Side-chain choices for a minibinder against a bacterial CYTH domain

The target is a bacterial CYTH domain-containing protein.

Target sequence: MILEIERKFLVLKEKLPPLGEGEKILQAYLGLDPVVRVRVTGQKGILTVKGKGLLSRQEIETGIEREKALALLKLRVAGSRVIEKTRHIITHGGKKWELDLFEGELAGLVVAEIELEAEDEEFTLPPWAGSEVTFDPRYQNANMAGMK

Starting binder sequence: QSLLDYLQEFIDEFEKNNIKELAELARKFYKELKENEGDEEKVREIVFEKVEEAVKVLNRQRKKAFKGELTKEQKRIVYRFGRLMLDAYDEYSQ

Predicted structure:
Amino acid sequence: MILEIERKFLVLKEKLPPLGEGEKILQAYLGLDPVVRVRVTGQKGILTVKGKGLLSRQEIETGIEREKALALLKLRVAGSRVIEKTRHIITHGGKKWELDLFEGELAGLVVAEIELEAEDEEFTLPPWAGSEVTFDPRYQNANMAGMK
Amino acid sequence: QSLLDYLQEFIDEFEKNNIKELAELARKFYKELKENEGDEEKVREIVFEKVEEAVKVLNRQRKKAFKGELTKEQKRIVYRFGRLMLDAYDEYSQ
């Protein structure tokens, strides 16, 4: 079992280098108890179910056909939105960053994440990294989808 | 394991590791939850309020970490507490 450890930052768009091709992601939530998330990325669909719990939540993830994932987006929780974003991979200081350019209703928002091997792992901040929002609930995907 | 149980564990960890701001926040959080135990609506309000407060304190701790002012153990405890706050927020938002 791998515990994902990540740090999340707002991005200073004016300081970004030219970006190459990114990967389009569509994402929505079908429920919160348990959390059911569907994602469409490339030619795949991904279904994720997260159980309840503090610090030790069970997470089950499976691939599904793209067309089924697209259909599931339409069954999202009433009043929520489909998150639309393009993800770019950027290397800085020998570490990979996932930089998400939000589109649609969230257009203008840019967020970057770095995945770490340990909670205390040191890394350098790229010049385009702004405020850290790792623990700010407003920037969790479920909340950005309007699932509050 | 309940949110109260985790809060007590983190209070102990913060005190052992001299993380005073987070110890104070966790103690207040614990006390308010305990005093309102059984009142689901009030507990939700407390959780949301304290998580929002925790974001500010956690940001200060992250700044200290980048300045080299936290030990490795302090960094780990701070991260784990941040994770607990997000999980609590999710748990009580339903």

All structures and binding effects described here are computed predictions, and none has been measured.

Step 1 applies L84->I + Y89->F to the starting binder, our template until a better design replaces it. In binder helix 4, L84 rests against target L54 and L55, and Y89 against target P137. The pair is predicted to weaken binding. Both replacements keep their partners, but binder F10 loses target L55, so the differently branched isoleucine may disturb nearby packing.

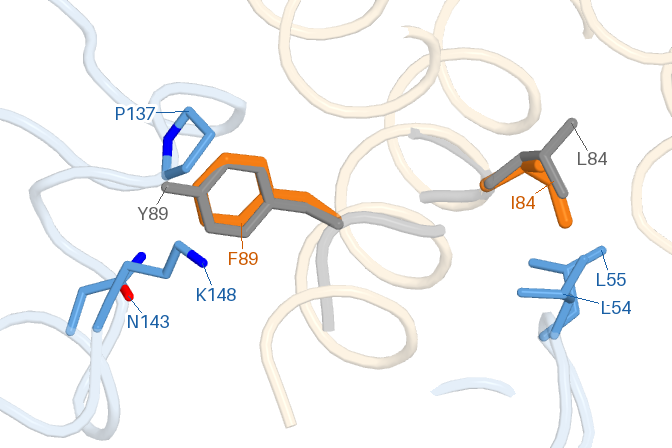
L84->I + Y89->F near target L54, L55 and P137, with old side chains gray, new ones orange and target residues blue. In every panel, a dashed line is a polar contact in that particular model; only those that persist from model to model count as bonds in the text.

Step 2 tries R80->Y + G82->L in helix 4, where R80 grazes target L55 and E119, and G82 grazes target F135. Predicted binding weakens sharply. Y80 hydrogen-bonds to target E119 and L82 meets F135, but binder F66 loses target F123 and L125. The added bulk may displace neighboring contacts.

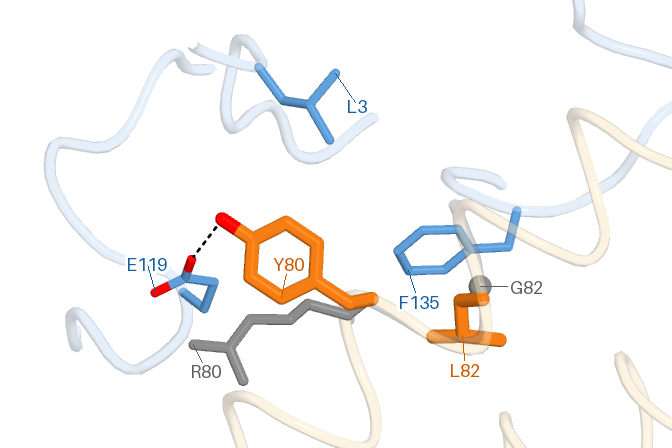
R80->Y + G82->L beside target L3, E119 and F135.

Step 3 is R62->Q + Y79->Q. In helix 3, R62 forms a salt bridge with target E132 but lies near the positive target R7. In helix 4, Y79 contacts target I5, R7, E119 and F135 and hydrogen-bonds to the backbone of E6. Predicted binding is about unchanged, and the template stays. Q62 hydrogen-bonds to R7, while Q79 keeps only E119 and F135. Relief of charge repulsion may offset the loss of the ring.

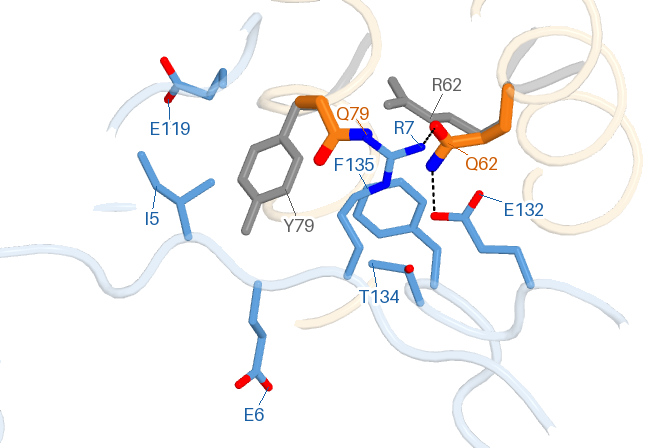
R62->Q + Y79->Q among target I5, E6, R7, E119, E132 and F135.

Step 4 combines L3->A + Y79->R. Binder L3, in helix 1, touches target L54, while Y79 lies against target I5, R7, E119 and F135. These mutations are predicted to weaken binding greatly. No reliable bound arrangement emerges, so contacts cannot explain the result.

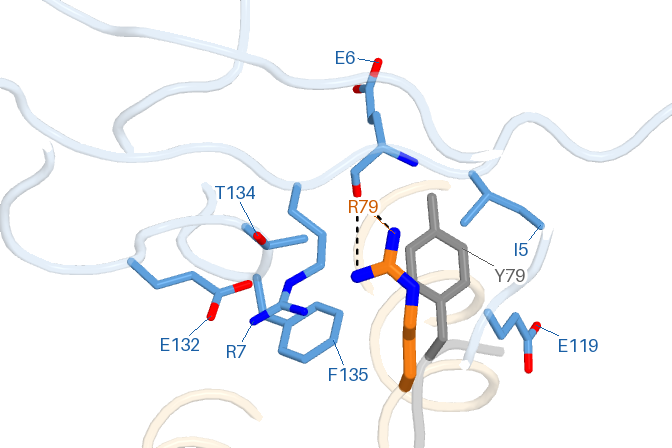
Y79->R with target I5, E6, R7, E119 and F135.

Step 5 makes R76->H + D87->Y in helix 4. R76 touches target E119 and pairs with the charge of D120. D87 touches target L54, hydrogen-bonds to the L55 backbone and forms a salt bridge with R57. The prediction is much weaker binding. H76 hydrogen-bonds to E119 and Y87 lies against L54 and L55, but both salt bridges go, as do the bonds from binder positions 6 and 87 to the target backbone. A bulky ring probably fits this target loop poorly.

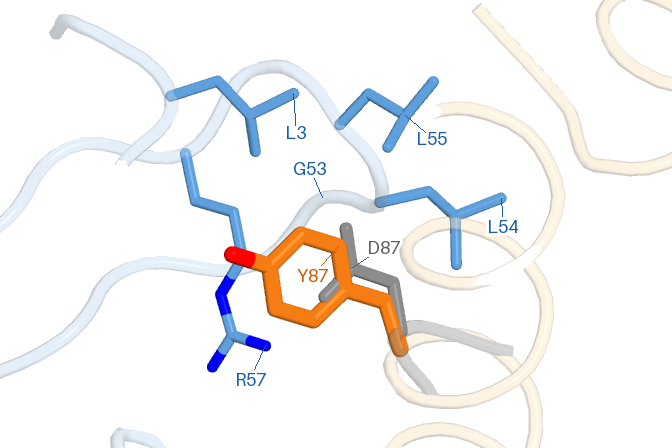
D87->Y next to target G53, L54, L55 and R57.

Step 6 introduces A65->S + K75->M. A65, in helix 3, has no lasting target contact, while K75, in helix 4, touches target D120 and forms a salt bridge with E122. The pair is predicted to strengthen binding, and this design becomes the template. S65 just reaches target R7, and M75 stays against D120 without the salt bridge, while binder Y79 loses R7. These contacts do not readily explain the gain, and neither mutation can take sole credit.

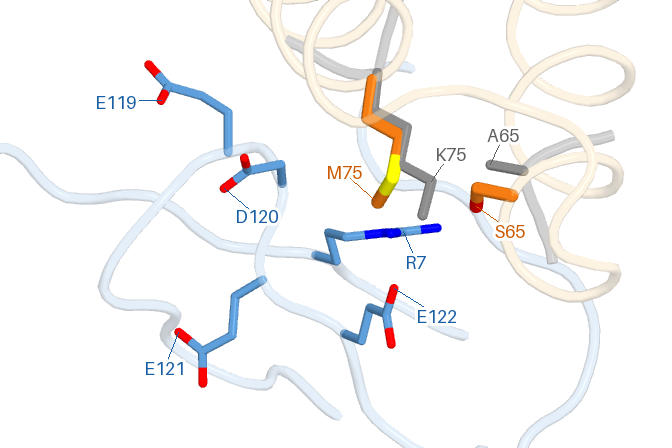
A65->S + K75->M near target R7, D120 and E122.

Step 7 tests F66->Q + L86->F. F66, in helix 3, sits against target R7, F123 and L125, and L86, in helix 4, against target F135, P137 and Q140. Binding is predicted to weaken substantially. Q66 keeps only L125, F86 loses P137, and binder L58 loses F135. Glutamine probably covers the hydrophobic patch less well than phenylalanine, though the larger residue at 86 may contribute.

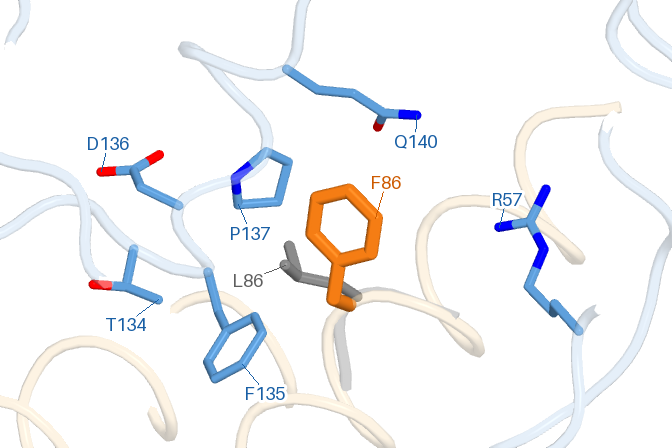
L86->F beside target F135, P137 and Q140.

Step 8 pairs K72->G + Y79->Q in helix 4. K72 touches target D120, and Y79 engages target I5, E6, E119 and F135. A large weakening of binding is predicted. G72 hardly reaches D120, and Q79 loses I5 and the E6 backbone bond. Unlike in step 3, no change at binder position 62 is there to compensate, which may matter. Glycine may also destabilize the helix.

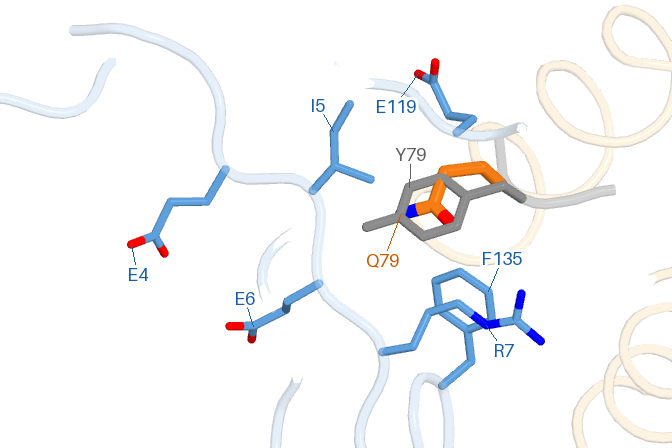
Y79->Q among target I5, E6, E119 and F135.

Step 9 brings R76->Y + S93->F to helix 4. R76 contacts target E119 and D120, while S93 only brushes target K148. This is predicted to weaken binding markedly. F93 gains packing against target M147 and K148, but Y76 keeps only E119. Losing the D120 salt bridge may contribute, or either ring may be awkward to accommodate.

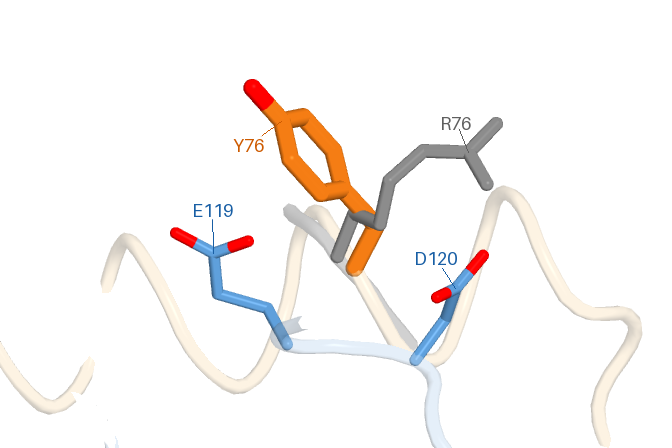
R76->Y facing target E119 and D120.

Step 10 is S2->Q + L86->V. S2, in the binder's opening loop, grazes target L54, and L86 contacts target F135, P137 and Q140. Modelled binding becomes far weaker. Q2 settles against L54, while V86 loses P137. Valine's low helix propensity is a possible cause, since the small contact changes explain little.

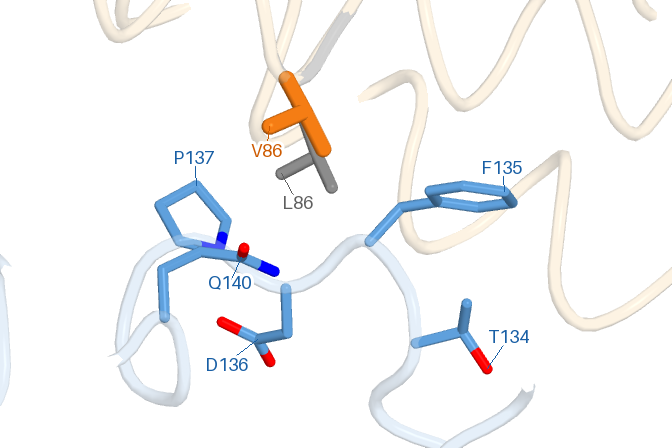
L86->V near target F135, P137 and Q140.

Step 11 makes D5->E + R62->L. D5, in helix 1, has no stable target partner. R62 touches target R7, E132 and F135, attracted by the glutamate's charge and opposed by the arginine's. The mutations are predicted to strengthen binding, and both enter the template. Binder E5 still has no stable partner, L62 lies against E132 and F135, and binder S65 now hydrogen-bonds to target R7. Leucine plausibly preserves packing while removing repulsion, consistent with step 3, although its effect is not isolated.

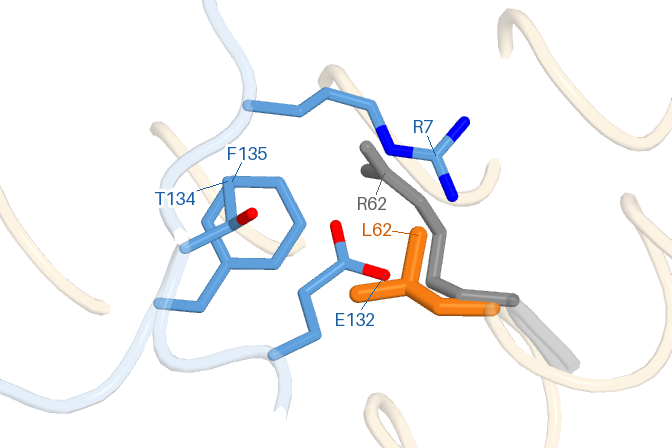
R62->L beside target R7, E132 and F135.

Step 12 tries G82->L + L84->F. G82 lies at the edge of target F135, and L84 rests on target L54 and L55. Predicted binding weakens severely, and the binder has no dependable placement on the target. Crowding by the larger side chains is plausible, but there are no contacts to confirm it.

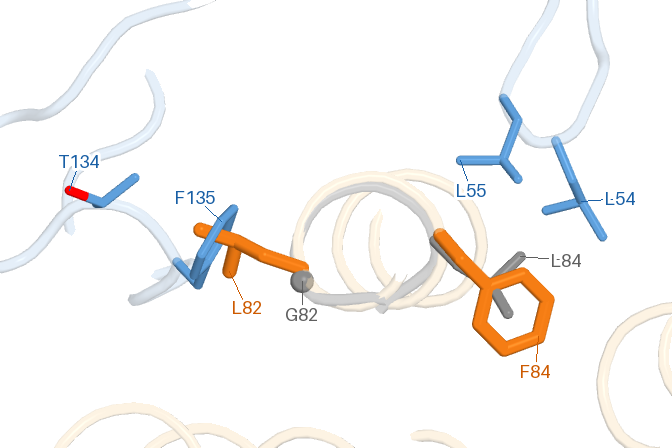
G82->L + L84->F overlaid on the template's pose, with target L54, L55 and F135.

Step 13 combines V51->L + R76->H. V51, in helix 3, brushes target P137, and R76 contacts target E119 and D120. Little change in binding is predicted, so neither mutation is kept. L51 makes no lasting contact, and H76 trades the D120 salt bridge for a hydrogen bond to E119. That bridge seems replaceable, which points to D87->Y as the likelier problem in step 5.

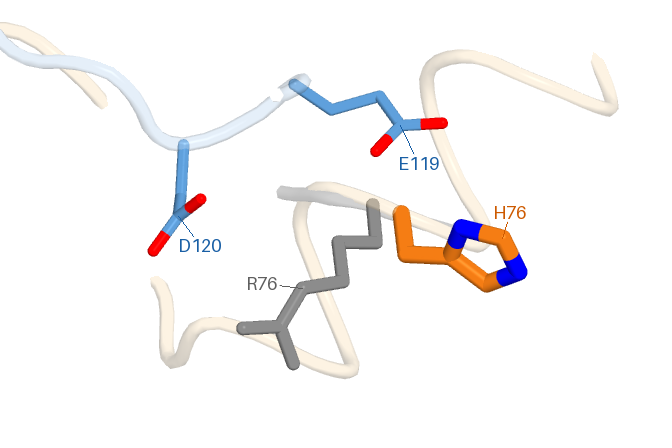
R76->H next to target E119 and D120.

Step 14 applies Y79->N + G82->Y. Y79 engages target I5, E6, E119 and F135, and G82 just reaches F135. Together they are predicted to weaken binding greatly. N79 retains only E119. Y82 contacts target R7, T134 and F135 and hydrogen-bonds to E132, but binder L58 and L62 both lose F135. The new ring appears to make its contacts at the expense of existing ones.

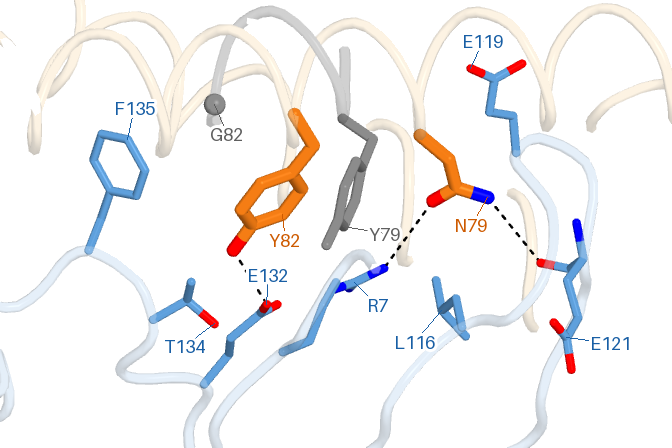
Y79->N + G82->Y among target R7, E119, E132, T134 and F135.

Step 15 tests V51->M + L86->G. V51 grazes target P137, while L86 covers target F135, P137 and Q140. Predicted binding holds roughly level, and the template stays. G86 has no steady partner, but M51 reaches P137 and binder R83 hydrogen-bonds to the backbone of target E4. These gains may compensate for the missing leucine.

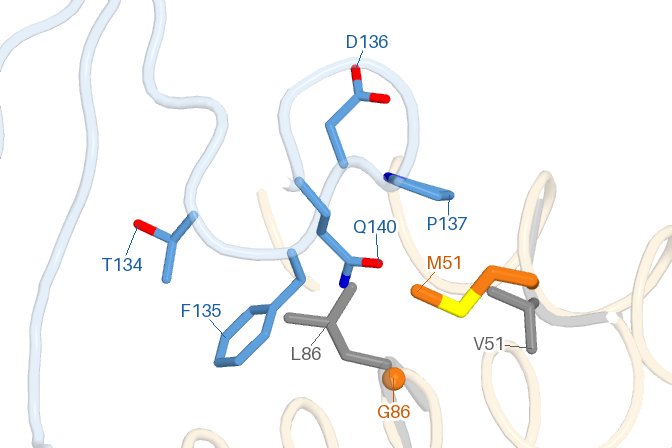
V51->M + L86->G near target F135, P137 and Q140.

Step 16 is F66->E + Y79->R. F66 now contacts target R7, F9, F123 and L125, and Y79 engages target I5, E6, E119 and F135. Binding is predicted to weaken steeply. R79 keeps the tyrosine's contacts and adds a salt bridge to E119. E66 pairs with R7, but leaves the hydrophobic patch and approaches the negative target E132. As in step 7, losing the ring at 66 is a likely cost, though R79 may share the blame.

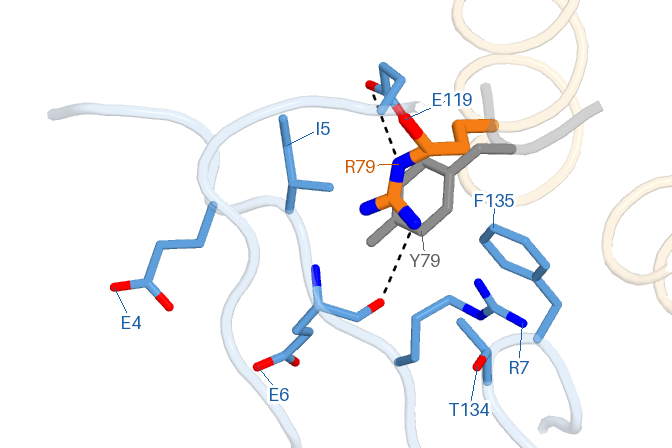
Y79->R beside target I5, E6, E119 and F135.

Step 17 makes G82->A + D87->E. G82 brushes target F135, while D87 touches target L54 and hydrogen-bonds to the L55 backbone. The pair is predicted to weaken binding by a wide margin. A82 meets F135 as binder L58 loses it, and E87 keeps the backbone bond but loses L54. Even one extra carbon may be too much at either site.

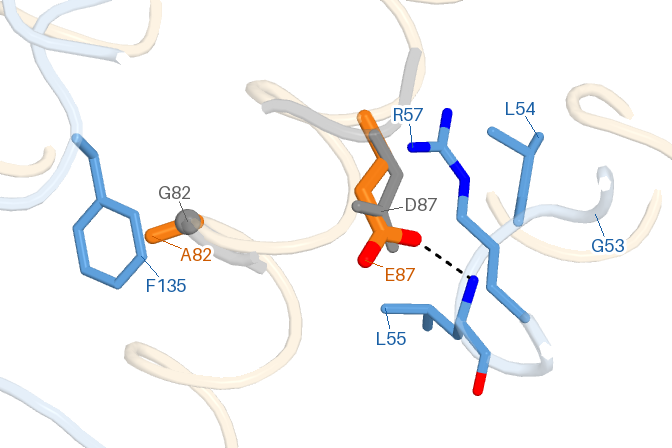
G82->A + D87->E with target L54, L55, R57 and F135.

The best design overall is the template from step 11, carrying D5->E + R62->L + A65->S + K75->M. It is predicted to bind far more strongly than the starting binder, and its interface is modelled with confidence.

Final binder sequence: QSLLEYLQEFIDEFEKNNIKELAELARKFYKELKENEGDEEKVREIVFEKVEEAVKVLNRQLKKSFKGELTKEQMRIVYRFGRLMLDAYDEYSQ

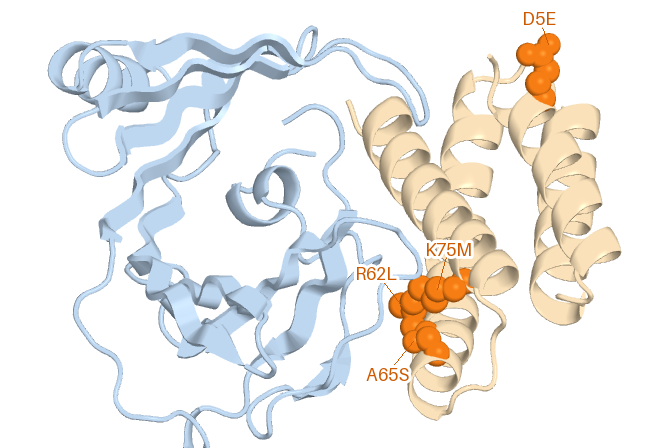
The final complex, with the target pale blue, the binder pale orange and side chains that differ from the start as orange spheres.

For this target, the predictions favor hydrophobic packing supported by hydrogen bonds to the target backbone, although paired mutations make each assignment an inference. In binder helix 3, they favor phenylalanine at 66 against target F9, F123 and L125, and leucines at 58 and 62 against target F135. An uncharged residue at 62 and serine at 65 suit target R7. In helix 4, they favor methionine at 75, which arrived together with that serine, and tyrosine at 79 to reach target I5 and the E6 backbone. Binder L3, Y6, F10 and L84 supply nonpolar surface for the target's L54 and L55 loop, while Y6 and the short D87 bond to its backbone.

Binder positions 76 and 86 allow some latitude, since histidine and glycine, respectively, leave predicted binding similar alongside a mutation at 51. The predictions favor keeping glycine at 82, where every larger residue tried belongs to a design with much weaker computed binding. They also favor avoiding polar replacements at 66, larger side chains at 87, reshaping at 84, and new contacts that displace existing packing on target F135.